Mutating a nanobody against an actinomycete cupin

The target is a quercetin dioxygenase-like cupin family protein from Actinomycetes. The site the nanobody faces is made almost entirely of loops.

Target sequence: MGESRIARAKDNVTEEYPWGHLDWFVSGALGNSDTLTVGRCTIEPGQANHAHYHPNCDEVLHVLRGTIRHRLDDEYFEMSEGDTISIPSGRIHNATNVGAEQALLMITFSTPERQVVSADAGTTAE

Starting nanobody: QVQLVESGGGLVQAGGSLRLSCAASGSLSNIIARGWYRQAPGKQRELVAAIIRDGSIFYADSVKGRFTLSRDNAKNTVYLQMNSLKPEDTAVYYCNVAKRTHYWGQGTQVTVSS

The two are predicted to dock like this:
Amino acid sequence: MGESRIARAKDNVTEEYPWGHLDWFVSGALGNSDTLTVGRCTIEPGQANHAHYHPNCDEVLHVLRGTIRHRLDDEYFEMSEGDTISIPSGRIHNATNVGAEQALLMITFSTPERQVVSADAGTTAE
Amino acid sequence: QVQLVESGGGLVQAGGSLRLSCAASGSLSNIIARGWYRQAPGKQRELVAAIIRDGSIFYADSVKGRFTLSRDNAKNTVYLQMNSLKPEDTAVYYCNVAKRTHYWGQGTQVTVSS
């Protein structure tokens, strides 16, 4: 039995949230990378994921569809389809979908095992 | 607001040790993490070590096994014990408290001579 190099869409691991969901394609937990985590973040219109940071990795976020307002510490950036941001480890960030359709964001992390520290007091991170 | 006072930086020879201290005061509720960042000349600020609200401690790979982060809750103080120092550890070290945003100290210079 050989190891597949293709993560098929039907086999994606999905994490649901009130604001949208995360789909995971590549990670240490999925067994298909020792160095990277790759997924897609979907944010419903008018929603935002919780503010957080990653202590153990950098993140690259690329807008596949939609328009977001991205927070990076105390700065805010409007990003639309085709735009990319590099988020260093330890920077507090989140994205708000300011458009009328789902925002689709490709997310890549420089670790096989992404860690999350929530910046919202008293809430569980994601 | 949060006020942060660092101390303990200085000049040390490679292989030596320093202990940084950071006392916090002001609004200390809802802290999600406390720790240290550093910035070398011409480089971006990087996370060195942090104690997270859940009690876990993160260390950057470049300092694992050499640096130890600890705290004294009665004094609202965190410490960074820095052992086996290398010239590449030379940087300004910033005490940090993370809440909804980051709060920073003024920074303390650490210089490691070869």

All structures and changes in binding described here come from computer prediction, not from laboratory measurement. Residues are numbered sequentially along each chain, without an antibody scheme. Each candidate makes one mutation in the template, the best design so far, which is initially the starting nanobody.

1. Problem: What happens when Arg100 in CDR3 is mutated to Leu? Solution: The modelled interface deteriorates sharply, and the template stays. Arg100 hydrogen-bonds through its backbone to target Arg71, whereas the mutant cannot be placed reliably. Leucine has the same backbone, so that bond alone does not explain the loss.

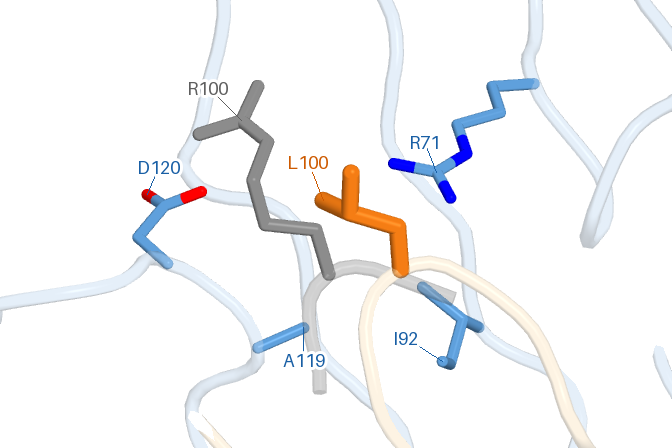
Arg100 to Leu, with the old side chain in gray, the new one in orange, and target Arg71, Ile92, Ala119 and Asp120 in blue. These views use one predicted model apiece and draw its polar contacts as dashes; the text follows the consensus of the predictions, so the two can differ.

2. Problem: How does Ala33 to Ile in CDR1 fare? Solution: It is predicted to weaken binding greatly and is dropped. Ala33 only grazes target Tyr53, and with isoleucine no dependable binding arrangement emerges. There may be too little room for a branched side chain.

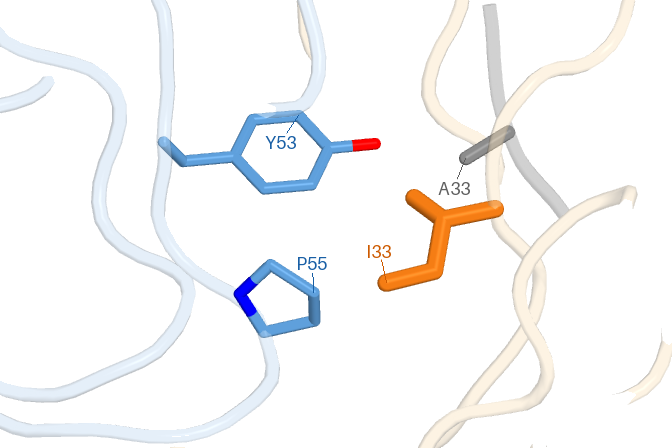
Ala33 to Ile, with target Tyr53 and Pro55.

3. Problem: What does Phe58 to Asp do in CDR2? Solution: Predicted binding is far weaker, so Phe58 stays. Its ring rests against target Pro55 and Asn56, while the mutant's placement is uncertain. A short, charged side chain is probably a poor partner for proline's nonpolar ring.

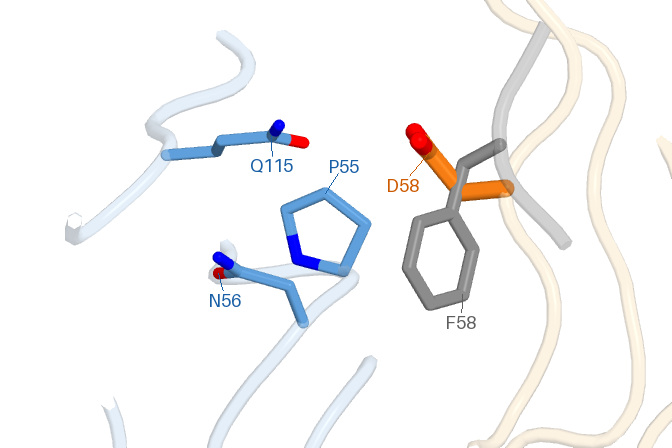
Phe58 to Asp, with target Pro55, Asn56 and Gln115.

4. Problem: What follows from Ala98 to Leu in CDR3? Solution: The modelled interface deteriorates severely, and alanine is retained. Ala98 brushes target Tyr53, but the leucine candidate has no convincing fit. As at position 33, added bulk may crowd this tyrosine.

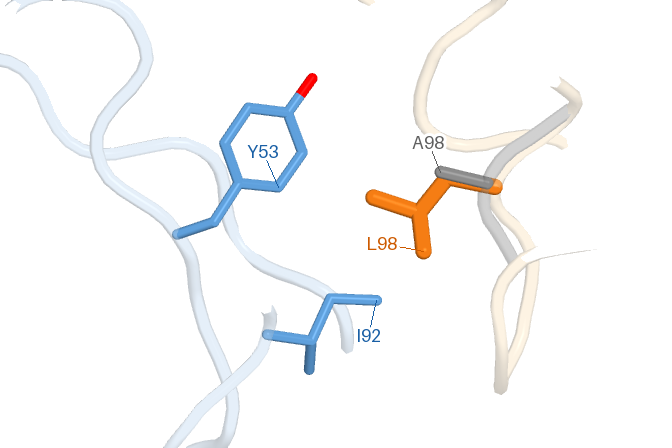
Ala98 to Leu, overlaid on the template's pose, with target Tyr53 and Ile92.

5. Problem: How does CDR2 respond to Phe58 to Trp? Solution: Binding is predicted to weaken greatly, leaving the template unchanged. Phenylalanine's packing against target Pro55 and Asn56 gives way to an uncertain complex. Being aromatic seems insufficient here, perhaps because the larger ring system does not fit.

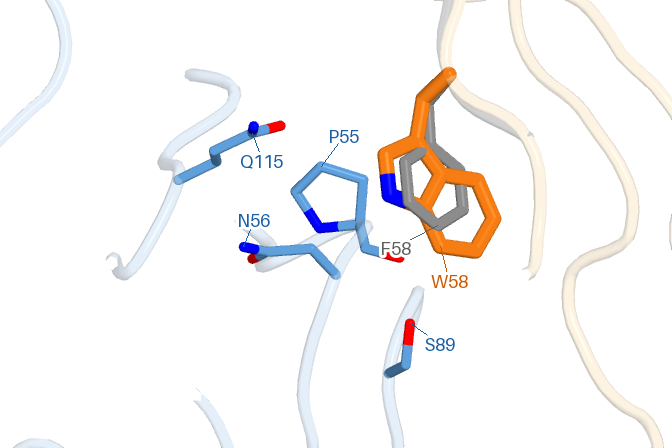
Phe58 to Trp, overlaid on the template's pose, with target Pro55, Asn56, Ser89 and Gln115.

6. Problem: What is the effect of Thr101 to Arg in CDR3? Solution: The modelled interface improves, and this candidate becomes the template. Threonine's hydrogen bond to target Asp74 is replaced by a salt bridge. Pairing a positive side chain with the negative carboxylate probably accounts for the gain.

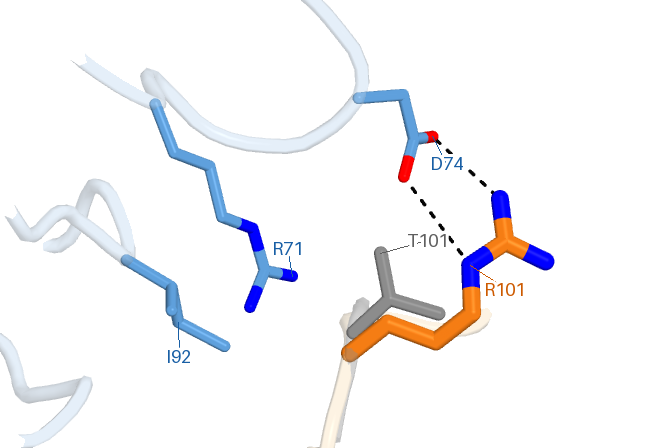
Thr101 to Arg, with target Arg71, Asp74 and Ile92.

7. Problem: How does Ile32 to Val in CDR1 fare? Solution: It is predicted to strengthen binding and joins Arg101 in the template. Before the mutation, Ile32 lies against target Ala119; valine meets both Val117 and Ala119. Being one carbon smaller may let it settle better against this nonpolar stretch of loop.

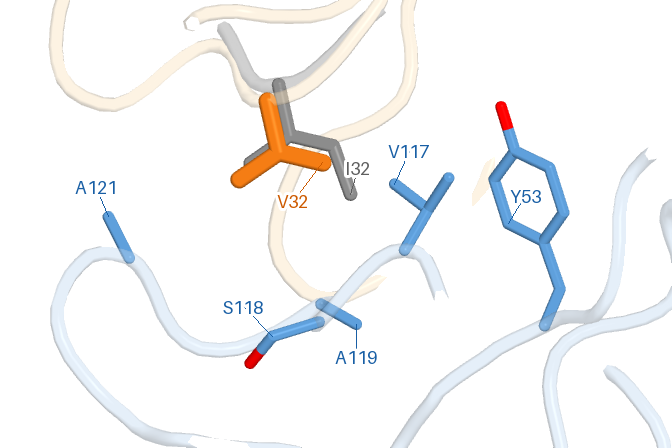
Ile32 to Val, with target Tyr53, Val117, Ser118, Ala119 and Ala121.

8. Problem: What does Arg100 to Leu do in the current template? Solution: The modelled interface deteriorates, and the mutation is set aside. The backbone hydrogen bond to target Arg71 survives, and leucine adds a contact with target Asp120. An added contact need not help, since a hydrophobic group may sit poorly beside a carboxylate.

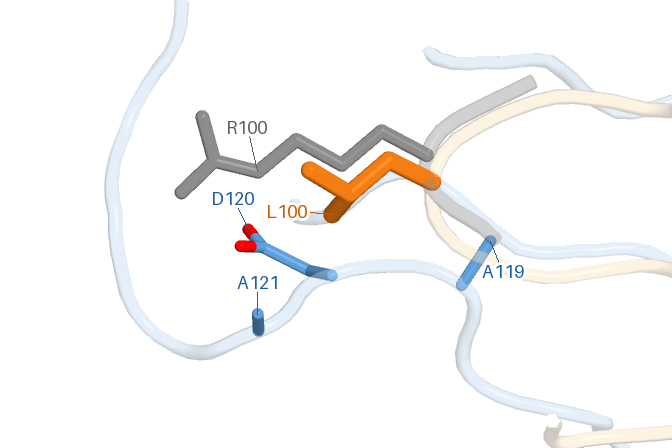
Arg100 to Leu, with target Ala119, Asp120 and Ala121.

9. Problem: What comes of His102 to Ser in CDR3? Solution: Predicted binding weakens sharply, so histidine remains. His102 packs against target Tyr53 and Ile92 and hydrogen-bonds to the backbone of Gly90. The mutant has no reliable placement, and serine is probably too short to do both jobs.

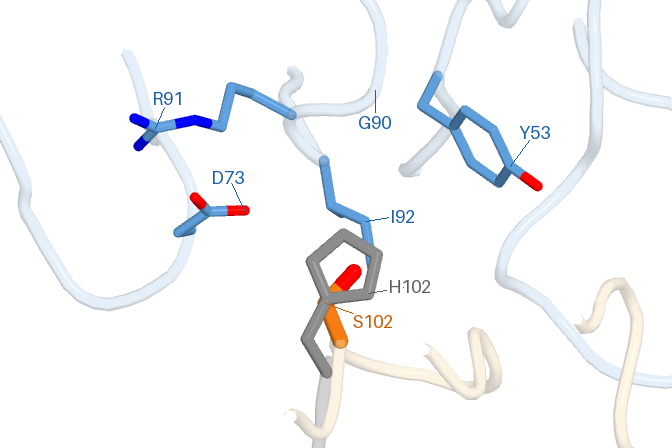
His102 to Ser, with target Tyr53, Gly90 and Ile92.

10. Problem: What happens with Phe58 to Ile? Solution: The modelled interface deteriorates greatly, and the template stands. Phe58 now leans on target Pro55, while the mutant's position is unresolved. Isoleucine is hydrophobic too, but its branched shape may be no substitute for a flat ring.

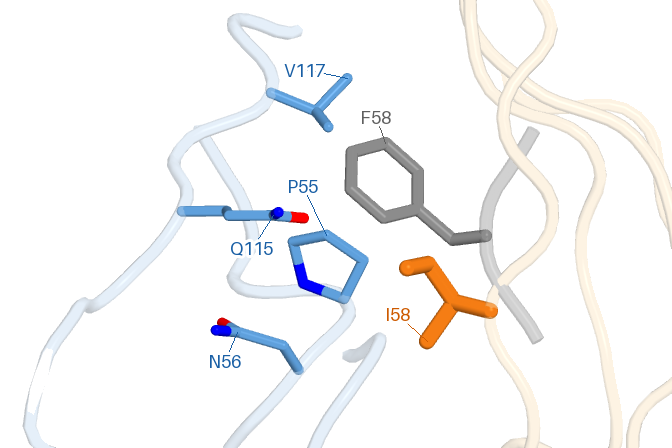
Phe58 to Ile, with target Pro55, Asn56, Gln115 and Val117.

11. Problem: How does CDR3 respond to Arg100 to Thr? Solution: Binding is predicted to strengthen, and Thr100 enters the template alongside Val32 and Arg101. Old and new residues make the same backbone hydrogen bond to target Arg71, so the contacts do not explain the gain. A small, neutral, polar side chain may suit these surroundings better than arginine or leucine.

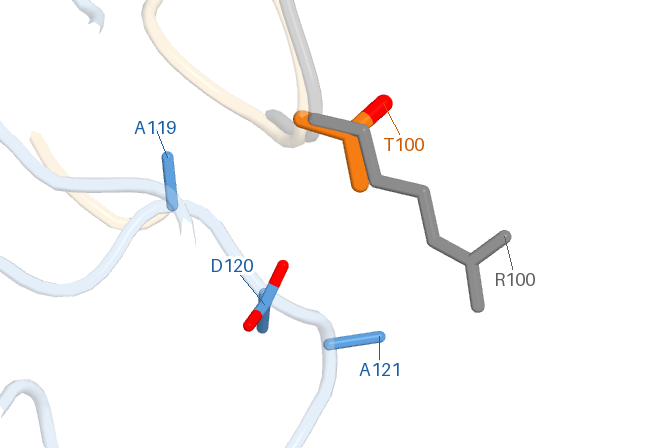
Arg100 to Thr, with target Ala119, Asp120 and Ala121.

12. Problem: What is the effect of His102 to Gln? Solution: A large deterioration of the modelled interface rules it out. Histidine touches target Tyr53 and Ile92 while bonding to the Gly90 backbone, but glutamine yields no trustworthy complex. Since glutamine can also form hydrogen bonds, the ring's shape probably matters.

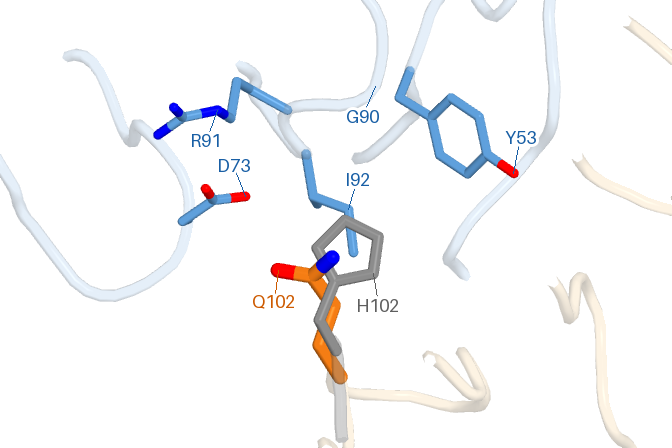
His102 to Gln, overlaid on the template's pose, with target Tyr53, Gly90 and Ile92.

13. Problem: What follows from Phe58 to Gly? Solution: The mutation is predicted to weaken binding severely and is discarded. Glycine has no side chain to cover target Pro55, and the candidate cannot be positioned with confidence. Extra backbone flexibility might add to the cost.

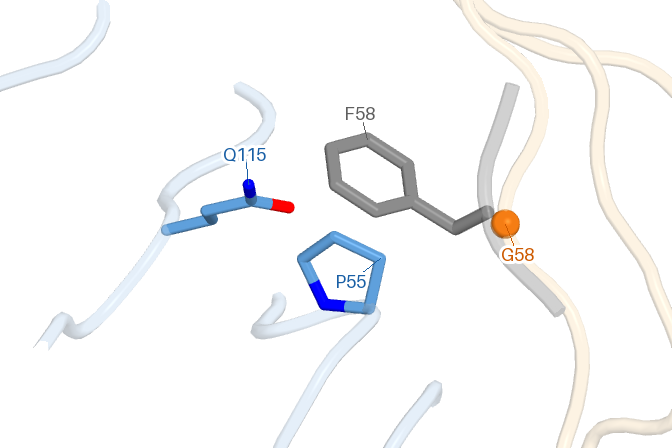
Phe58 to Gly, with target Pro55 and Gln115.

14. Problem: What does Ile52 to Phe do in CDR2? Solution: The modelled interface deteriorates, so isoleucine is kept. Ile52 sits against target Val117, and phenylalanine keeps that contact while also reaching Pro55. The contacts leave the loss unexplained, though the ring may crowd a proline already engaged by the binder's Phe58.

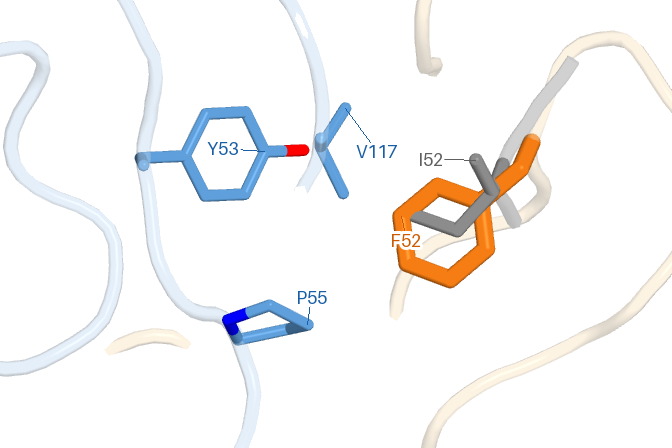
Ile52 to Phe, with target Tyr53, Pro55 and Val117.

15. Problem: How does Phe58 to Leu fare? Solution: Predicted binding is much weaker, and the template is unchanged. The ring's contact with target Pro55 gives way to an ill-defined complex. Leucine branches farther from the backbone than isoleucine, yet it also seems unable to replace a flat face.

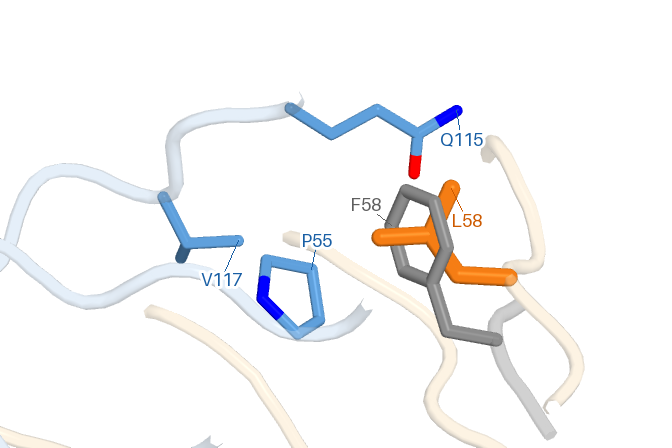
Phe58 to Leu, with target Pro55, Gln115 and Val117.

16. Problem: What comes of Phe58 to Met? Solution: The modelled interface deteriorates steeply, and Phe58 remains. Where phenylalanine rests on target Pro55, methionine gives no dependable arrangement. Length, flexibility and hydrophobicity together appear not to be enough.

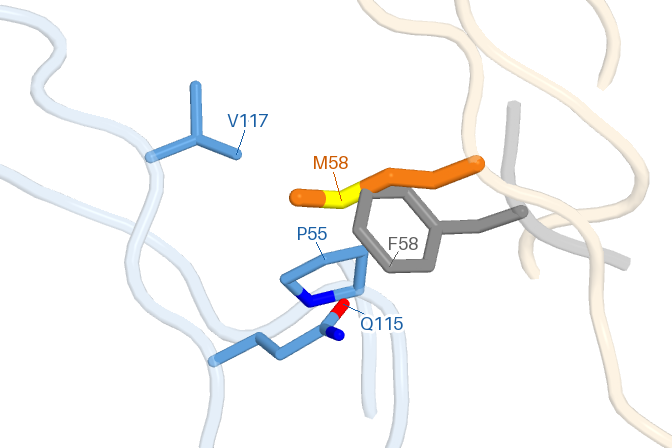
Phe58 to Met, with target Pro55, Gln115 and Val117.

17. Problem: What happens with Ile52 to Arg? Solution: Binding is predicted to weaken greatly, and the candidate is dropped. Isoleucine makes a nonpolar contact with target Val117, while the mutant's placement is uncertain. A long, charged side chain is probably costly to bury there.

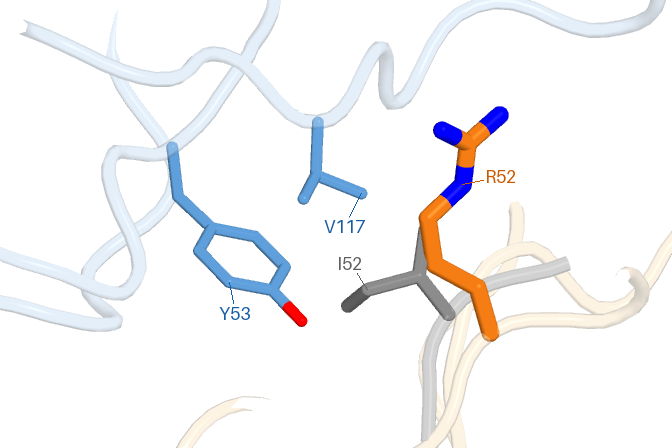
Ile52 to Arg, overlaid on the template's pose, with target Tyr53 and Val117.

18. Problem: How does CDR1 respond to Val32 to Leu? Solution: The modelled interface deteriorates, and valine stays. In this template Val32 contacts target Val117, whereas leucine meets Ser118 and Ala119 instead. Isoleucine also misses Val117, which suggests that the smaller residue's fit against it is useful.

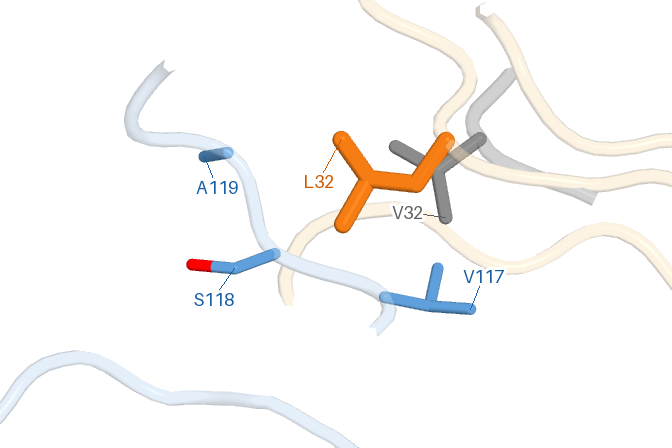
Val32 to Leu, with target Val117, Ser118 and Ala119.

19. Problem: What does Phe58 to Ile do with Thr100 in the template? Solution: Predicted binding again weakens sharply, and the template holds. Phenylalanine lies against target Pro55, and the isoleucine candidate still lacks a reliable fit. The change in CDR3 does not appear to lessen the need for the ring.

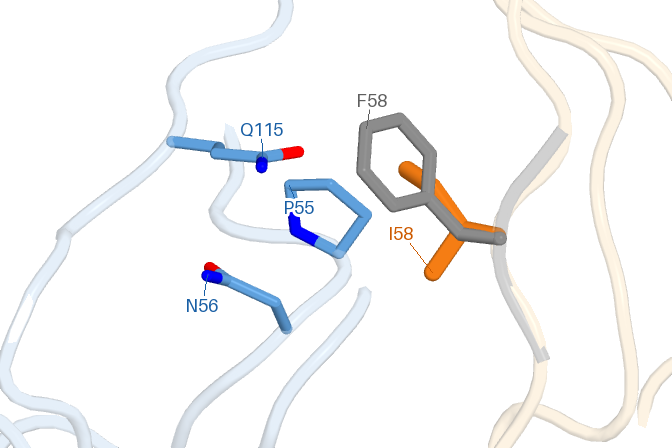
Phe58 to Ile, overlaid on the template's pose, with target Pro55, Asn56 and Gln115.

The best design is candidate 11, which carries Ile32 to Val, Arg100 to Thr and Thr101 to Arg. Its modelled interface is far better than the starting one, although the prediction is only moderately confident.

Final nanobody: QVQLVESGGGLVQAGGSLRLSCAASGSLSNIVARGWYRQAPGKQRELVAAIIRDGSIFYADSVKGRFTLSRDNAKNTVYLQMNSLKPEDTAVYYCNVAKTRHYWGQGTQVTVSS

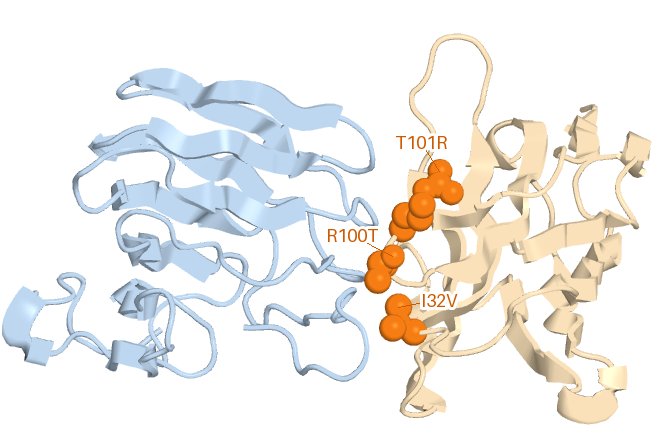
The final complex, with the target in pale blue, the binder in pale orange, and side chains that differ from the start as orange spheres.

The predictions favor a binder that combines closely fitted nonpolar packing with a few polar links. In CDR3 they favor a positive arginine at 101 opposite target Asp74, and a small polar threonine at 100, whose backbone bonds to target Arg71. They also favor histidine at 102, which both packs against target Tyr53 and Ile92 and bonds to the Gly90 backbone. Target Pro55 is best matched by phenylalanine at 58, and target Val117 by the compact, branched Val32 and Ile52. The binder's framework takes part too, with Tyr37 hydrogen-bonding to target Gly90 and Leu47 touching Pro55 and Gly90, though neither position is tested.

The predictions argue against enlarging the binder's Ala33 or Ala98 beside target Tyr53, placing leucine at 32 or 100, or putting a bulky ring or a positive charge at 52. They also strongly disfavor every replacement tried for Phe58 and His102, where side-chain shape seems to matter as much as general chemical character.